The target is RNA 2',3'-cyclic phosphodiesterase from Carboxydocella.

Target sequence: MRLFLGLWLPGQWRERLAGLEVPCPGVKWVEKENLHLTLRFLGEVDEKSLPSLQKHLASISLSPFTLQSSGPGAFPDRLAPRVLWWGVRGRTERDSQRLFQLKTEVDEALSRWGMAPEARGWRPHITLARVKEGARVYWPPQQNILLPPWPVTGFALIASTLTAQGPIYRNLCEFSLSGQEEKKG

Starting nanobody, numbered sequentially along the chain: QVQLVESGGGLVQAGGSLRLSCAASGRTISDYDIGWFRQAQGKEREFVATINGFFGSTYYTNSVKGRFTISRDDATNTVYLQMNSLKPEDTAIYYCAAKLVTSDEPSTDEKDYDYWGQGTQVTVSS

In silico complex, binder last:
């Protein structure tokens, strides 16, 4: 099974980001129901390994946190982009620390399960579109969009199946973050 | 044009460790998927590990998951492959390769890679 770990968007985030789509030749927009923030790609995972994987991921203990928009982006640049994306960061510095701590704890749980951690330099983002070489694209959007605070109370293990019409994602399970808050220092 | 030079190969006993380096020049590694591929004598070249230079996503072939770690250092424009718990079947010439980033998932297909180093030999004795 092809698996990844991610965060599904709240409804208003999903609706507003999907609403940025401008149909253009050579631009393949991610379907609204597929929009997510990737924590980790797992690749092909043997179905027999799923109970062990889930057990290690369930051991993660981290307080909930809140995300906010950091705005539109493009790679390699806005003049000739290949990837259109939307940036995400913590609402506060503490929330940003918790976001990156979640990534670290995911990688450590996967390491105990038997998968090497990812390198430093993870960039939290939501991929919106992939652009063929030479395609003309109108990016970033002209209007500012307002995105509400995004409370994160858990993360998901997601199966990906490629079809002729693009990927189909299926939730295998969700992992709740604990409700215990840290003292603010 | 990005140019790639591998180093860090050598002879090691089974169970040992090596770290390979892929030093890039001419362009920043942050614009590329950087992959490691290997070719054992008499075999086809195969994918080992890759890292997306911009988004940081990684993939590993199943036989090296949990033993090998790909990483990068933007300050030195270098990608590393830390190889632990080495086995005789890891013996091969290891190649570093680059392709321009076109997705947030790095490519595992060697045909997508345009720029190649000359390779470094890794030999694991029993």
């Amino acid at each position: 099974m092809r698996l990844f770990l991610g965060l599904w968007l709240p409804g208003q985030w999903r609706e507003r980001l999907a609403g940025l789509e401008v149909p253009c030749p050579g631009v393949k927009w991610v379907e609204k129901e597929n929009l997510h923030l990737t924590l980790r790609f797992l690749g092909e995972v043997d179905e027999k390994s799923l109970p062990s994987l889930q057990k290690h991921l369930a051991s993660i203990s981290l307080s909930p946190f809140t995300l906010q928009s950091s705005g539109p982006g493009a790679f390699p640049d806005r003049l000739a982009p290949r990837v259109l994306w939307w940036g995400v960061r913590g609402r506060t510095e503490r929330d940003s620390q918790r976001l990156f701590q979640l990534k670290t704890e995911v990688d450590e749980a996967l390491s105990r399960w038997g998968m090497a951690p990812e390198a430093r330099g993870w960039r939290p983002h939501i991929t919106l579109a992939r652009v063929k070489e030479g395609a003309r694209v109108y990016w970033p959007p002209q209007q500012n969009i307002l995105l509400p605070p995004w409370p994160v109370t858990g993360f998901a293990l997601i199966a990906s199946t490629l079809t002729a019409q693009g990927p189909i994602y299926r939730n295998l399970c969700e992992f709740s973050l604990s409700g215990q808050e840290e003292k603010k220092g | 044009q990005v140019q790639l030079v591998e180093s860090g190969g050598g002879l090691v006993q089974a169970g040992g460790s090596l770290r390979l380096s892929c030093a890039a020049s001419g362009r920043t590694i942050s614009d590329y998927d950087i992959g490691w591929f290997r070719q054992a004598q008499g075999k086809e070249r195969e994918f080992v590990a890759t890292i997306n230079g911009f988004f940081g996503s990684t993939y590993y072939t199943n036989s090296v998951k949990g033993r090998f770690t790909i990483s990068r250092d933007d300050a030195t424009n270098t990608v590393y492959l830390q190889m632990n718990s080495l086995k005789p079947e890891d013996t091969a010439i290891y190649y570093c390769a680059a392709k321009l980033v076109t997705s947030d998932e790095p490519s595992t297909d060697e045909k997508d890679y345009d720029y190649w180093g000359q390779g470094t030999q890794v030999t694991v004795s029993s």

Every structure and outcome here is computed rather than measured, with effects on binding judged from models of the complex.

We begin with S57G, in the binder's CDR2, and it is predicted to be advantageous. The serine rests against the target's F41, whereas the glycine only grazes F41 and E118. Less contact doesn't itself explain a gain, but glycine may relieve crowding or let the loop bend more comfortably. This variant becomes the baseline, the design on which further swaps are made.

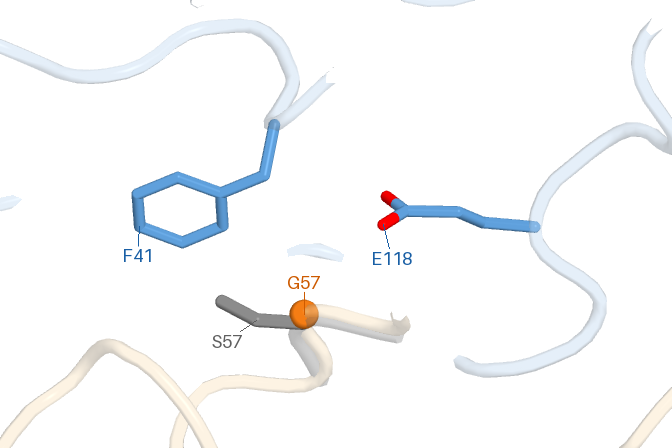
S57G is shown near the target's F41 and E118, with the old side chain in gray, the new one in orange and target residues in blue. Throughout, dashed lines are the polar contacts of just the one model drawn; a bond that most other predictions lack is treated as absent in the text.

V101A, in CDR3, scores far below the baseline. The valine lies against the target's F75, and with alanine in its place the model finds no reliable way to dock the binder. A smaller side chain may cover that ring less well, but without a trustworthy structure this is only a guess. We keep the valine.

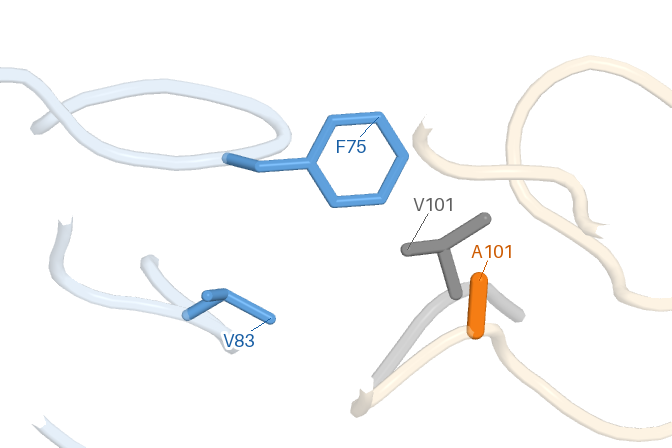
V101A is shown with the target's F75 and V83.

Back in CDR2, G57R is predicted to be severely damaging. A glycine that hardly reaches the target's F41 and E118 becomes a long, charged residue, and no dependable complex emerges. You might expect arginine to pair with E118, but the result suggests that space or backbone freedom matters more here.

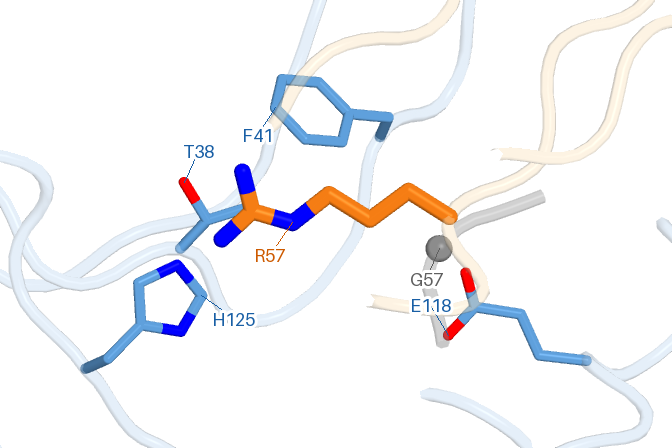
G57R is shown with the target's T38, F41, E118 and H125.

Next is F55V, also in CDR2, which is predicted to be tolerated, scoring about level with the baseline. The phenylalanine touches the target's V83, W85, R123 and H125, and valine retains only H125. However, the binder's F54 picks up V83 and H125, and its Y59 reaches the target's L42, while its T58 loses a hydrogen bond and packing with E118. The neighboring ring seems to cover for the missing one. With nothing gained overall, F55 stays.

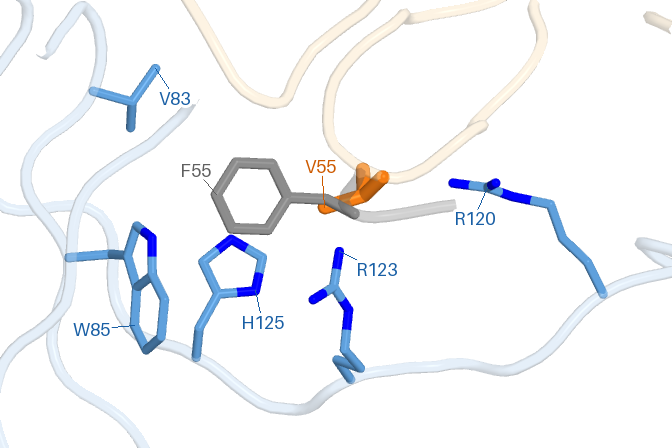
F55V is shown with the target's V83, W85, R120, R123 and H125.

At that neighboring position, F54M scores below the baseline. The binder's F54 sits against the target's F75, W85 and R123, and its backbone hydrogen-bonds to R123. Methionine keeps F75 and W85 and adds V83, but lets go of R123. The binder's T58 also loses a hydrogen bond to the target's E118, and new backbone bonds to the target's R82 don't make up the difference. A flat ring probably fits among these aromatic and arginine side chains better than a flexible chain does.

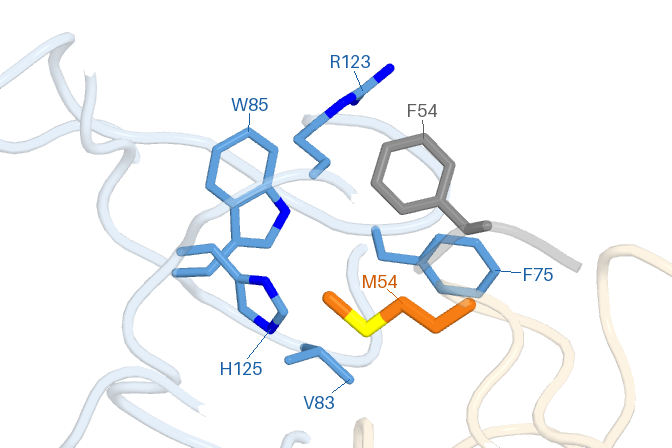
F54M is shown with the target's F75, V83, W85, R123 and H125.

D31A+T102L changes CDR1 and CDR3 together, and the predicted damage is large. In the baseline, the binder's D31 leans on the target's F75, and its T102 just brushes R82, V83 and R130. Both swaps remove polar groups, and leucine adds bulk near the target's arginines. The variant yields no convincing binding geometry, so we can't tell which swap is responsible.

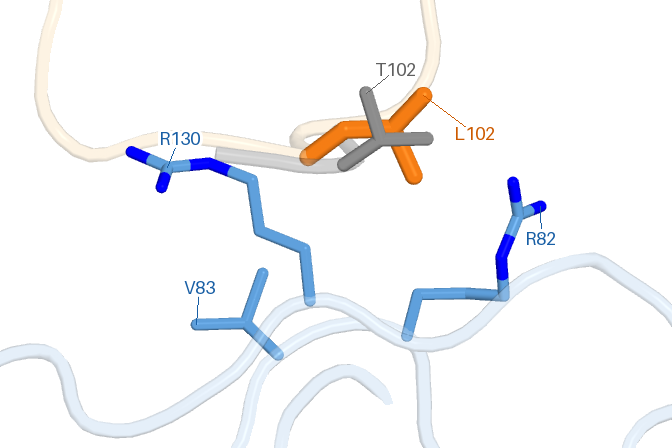
T102L is shown with the target's R82, V83 and R130.

F55I+E105R is predicted to be damaging. Isoleucine, like valine before it, keeps only the target's H125. In CDR3, E105 forms a salt bridge with the target's R2 and rests on F41. Arginine still touches F41, reaches F4 and hydrogen-bonds to H36 and Y169, but the salt bridge is gone. Since valine at 55 is tolerated, the charge reversal is a reasonable suspect, although neither swap is tested alone.

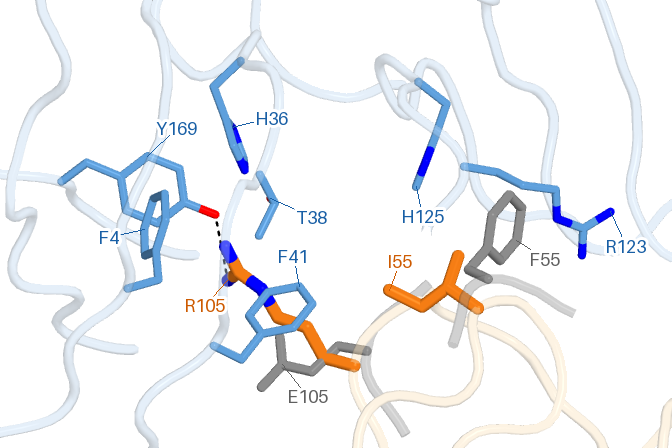
F55I+E105R is shown with the target's F4, H36, T38, F41, R123, H125 and Y169.

F54T lands far below the baseline. The ring that lies against the target's F75, W85 and R123 gives way to a short, polar side chain, and the binder can no longer be placed with confidence. Taken with the milder loss for methionine, this suggests that position 54 needs a substantial hydrophobic surface.

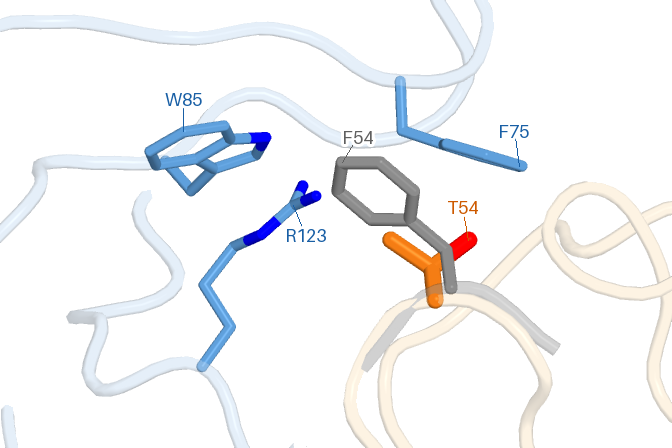
F54T is shown with the target's F75, W85 and R123.

Now V101A+T102N, which scores above the baseline. Alanine still touches the target's F75, and its backbone now hydrogen-bonds to R82. Asparagine settles against R82, which threonine only skims. Elsewhere, the binder's D31 trades its contact with F75 for a backbone bond to R82, its F55 reaches F75, and its framework residue T69 meets the target's A116.

Remember that V101A alone scores far below this same baseline. Asparagine therefore changes how the alanine is received, perhaps by reshaping the loop beside the target's R82, though we don't know what it would do by itself. Both swaps join S57G in the new baseline.

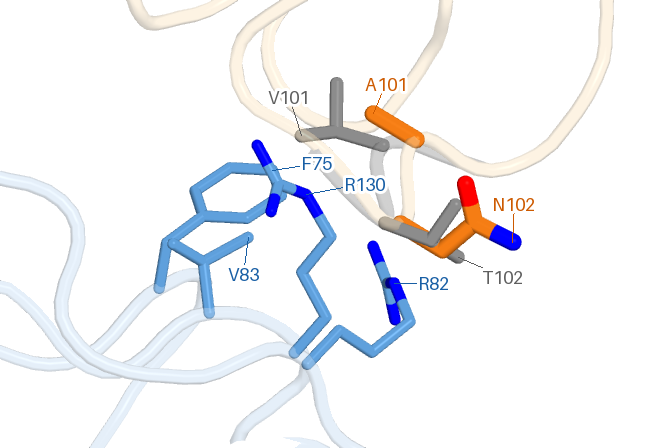
V101A+T102N is shown with the target's F75, R82, V83 and R130.

With F55Y+D104E, the prediction is a damaging change. The binder's pose shifts, and tyrosine leaves the phenylalanine's place against the target's F75, V83, W85 and H125, making a backbone-to-backbone hydrogen bond with R120 instead. In CDR3, D104 hydrogen-bonds to the target's H125 and T127 and forms a salt bridge with R130. Glutamate keeps those hydrogen bonds and touches F41, but loses the bridge. The binder's F54 also comes away from the target's R123. Either the extra hydroxyl or the longer acid could be behind the movement.

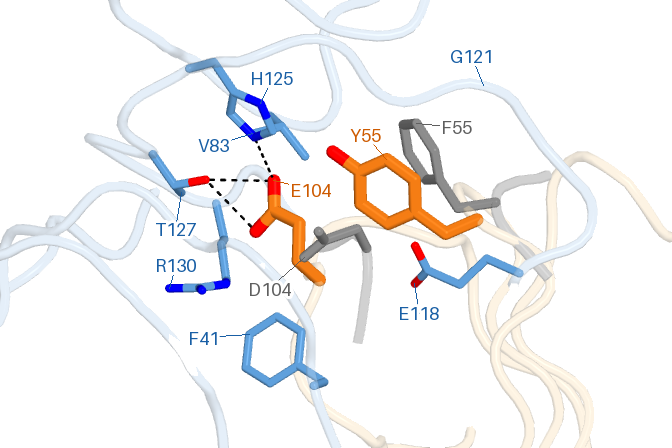
F55Y+D104E is shown with the old binder laid onto the new pose, near the target's F41, V83, E118, G121, H125, T127 and R130.

F55L+G57D falls far below the baseline. Leucine replaces the binder's ring at the target's F75, V83, W85 and H125, while aspartate brings a negative charge near the target's E118. No credible complex is predicted, and this pair alone can't separate the two effects.

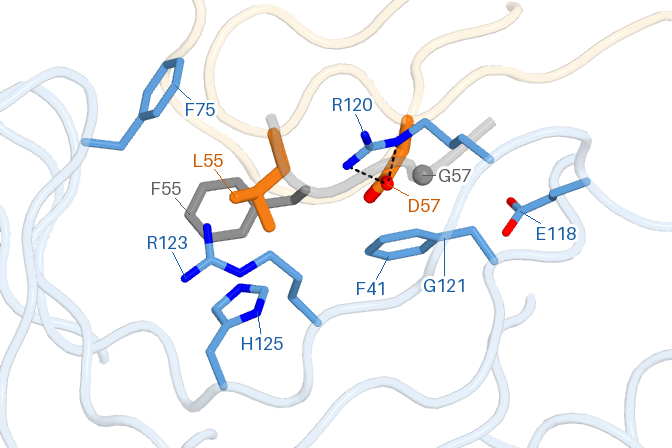
F55L+G57D is shown with the target's F41, F75, E118, R120, G121, R123 and H125.

T58W, in CDR2, is predicted to be strongly damaging. Threonine packs against the target's E118 and hydrogen-bonds to it through both backbone and side chain. Tryptophan spreads along the target's loop from A116 to A119 and bonds to the backbone of P117, but gives up the bonds to E118. Meanwhile the binder's F54 loses the target's R123, and its R72 comes close to the like-charged R120. The broader contact apparently can't replace a small, well-placed polar group.

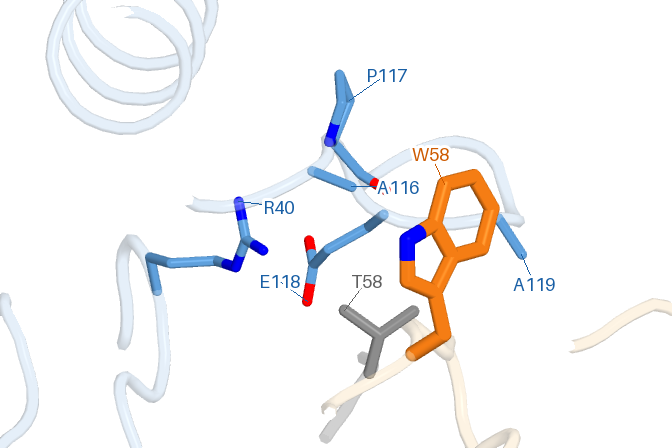
T58W is shown with the target's R40, A116, P117, E118 and A119.

For F54W+E105L, the score is far below the baseline. Tryptophan enlarges the binder's ring at the target's F75, W85 and R123, and leucine removes the charge that pairs with the target's R2. The docking is too uncertain to interpret, so crowding, the missing salt bridge or both could be the cause.

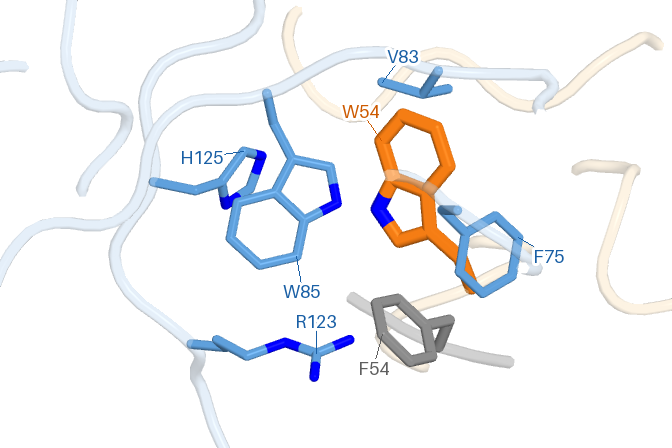
F54W is shown with the target's F75, V83, W85, R123 and H125.

G57D on its own is predicted to be severely damaging, again without a reliable complex. So the aspartate is enough to cause a large loss without F55L. Repulsion from the target's E118 might contribute, but arginine fares badly here too, and even serine scores below glycine. The simplest inference is that this spot beside the target's F41 needs minimal bulk or glycine's flexibility.

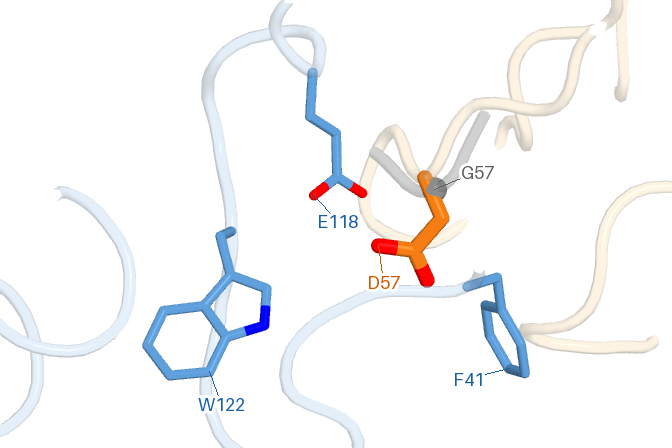
G57D is shown with the target's F41, E118 and W122.

L100E, in CDR3, also scores far below the baseline. Leucine lies against the target's R82. Glutamate makes a salt bridge with that arginine, but it also presses against the target's negatively charged E133. The pose shifts, the binder's D31 loses its bond to R82, and its F54 loses its hold on R123. The new charge pair seems to cost more than it brings, which is a reason to check an arginine's neighbors before offering it an acid.

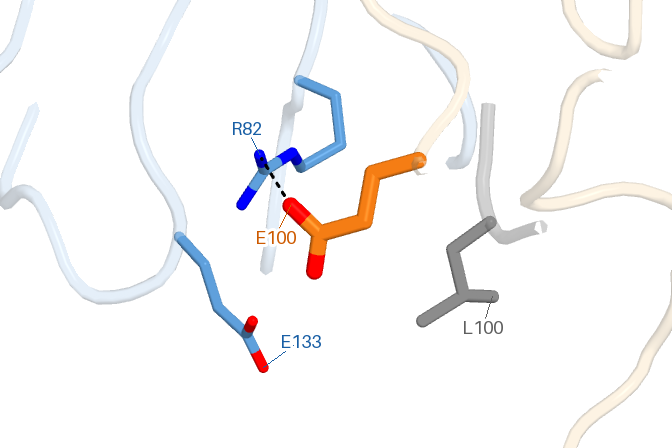
L100E is shown with the target's R82 and E133.

Y59I, in CDR2, is predicted to be highly advantageous. Tyrosine touches the target's F41 and G43 and, in this baseline, hydrogen-bonds to R2. Isoleucine keeps only F41, while the binder's Y60 gains packing with the target's A116 and its S103 with R130. A compact hydrophobic side chain may let the surrounding surfaces settle together, though the contacts don't fully explain so large a gain. Y59I is carried into the baseline.

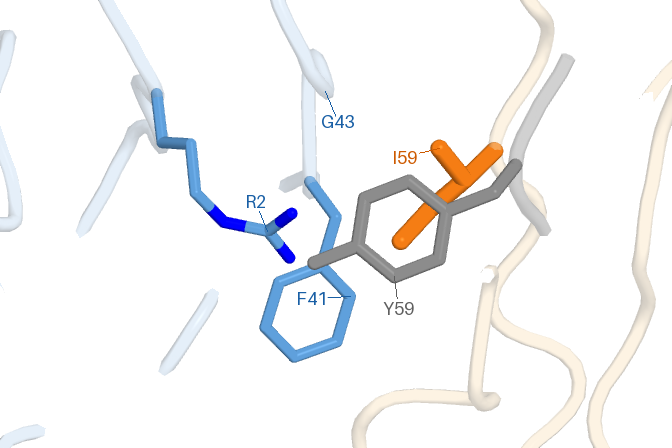
Y59I is shown with the target's R2, F41 and G43.

S103G+D104E, in CDR3, scores far below that baseline. Serine packs against and hydrogen-bonds to the target's R130, whereas glycine merely skims V83. Glutamate keeps the bonds to the target's H125 and T127 and adds others to H36 and T38, yet loses aspartate's salt bridge to R130. The binder's F55 also slips off the target's F75 and V83. Both variants containing D104E lose that bridge and score lower, which points to the importance of R130, but neither isolates the swap.

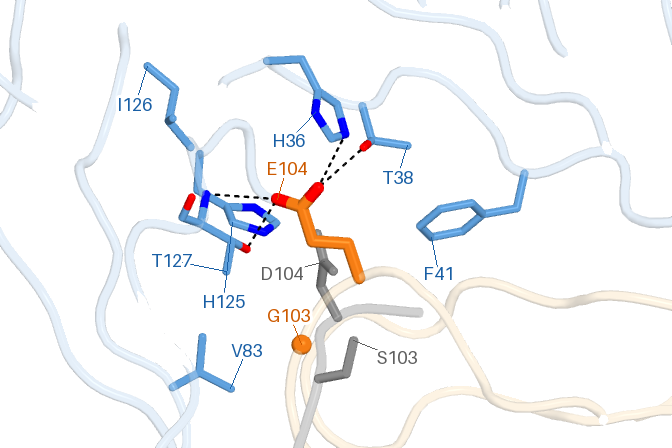
S103G+D104E is shown with the target's H36, T38, F41, V83, H125, I126 and T127.

The best design is therefore S57G+Y59I+V101A+T102N, which scores far above the starting nanobody and has a confidently predicted interface.

Final sequence: QVQLVESGGGLVQAGGSLRLSCAASGRTISDYDIGWFRQAQGKEREFVATINGFFGGTIYTNSVKGRFTISRDDATNTVYLQMNSLKPEDTAIYYCAAKLANSDEPSTDEKDYDYWGQGTQVTVSS

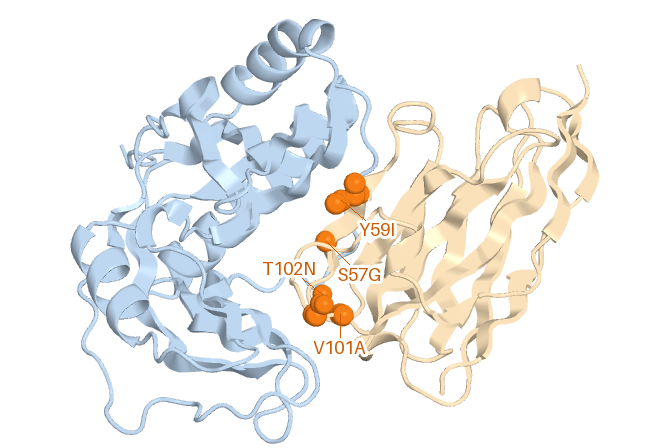
The whole final complex is shown with the target in pale blue, the binder in pale orange and the side chains that differ from the start as orange spheres.

So what does this target want? In CDR2, the predictions favor phenylalanine at 54, against the target's F75 and R123. The binder's F55 covers the adjoining patch of F75, V83, W85 and H125, although valine is tolerated there in an earlier baseline. Beside the target's F41, they favor glycine at 57 and a compact hydrophobic isoleucine at 59, with threonine between them hydrogen-bonding to the target's E118. The framework adds support, with the binder's N62 and K65 bonding to the target's backbone around E44, and its Y60 and T69 resting on A116.

In CDR3, the predictions favor an uncharged leucine at 100 against the target's R82, and alanine at 101 when asparagine accompanies it at 102. They also support keeping the binder's S103 and D104 for the target's R130, H125 and T127, and its E105 for R2, though these positions are only changed in pairs of swaps.

The things to avoid, by these predictions, are bulk or charge at binder position 57, a large ring at 58, a small polar residue at 54 and an acid at 100 beside the target's E133. Extra contacts repeatedly fail to help when they come at the expense of the target's R123, E118 or R130.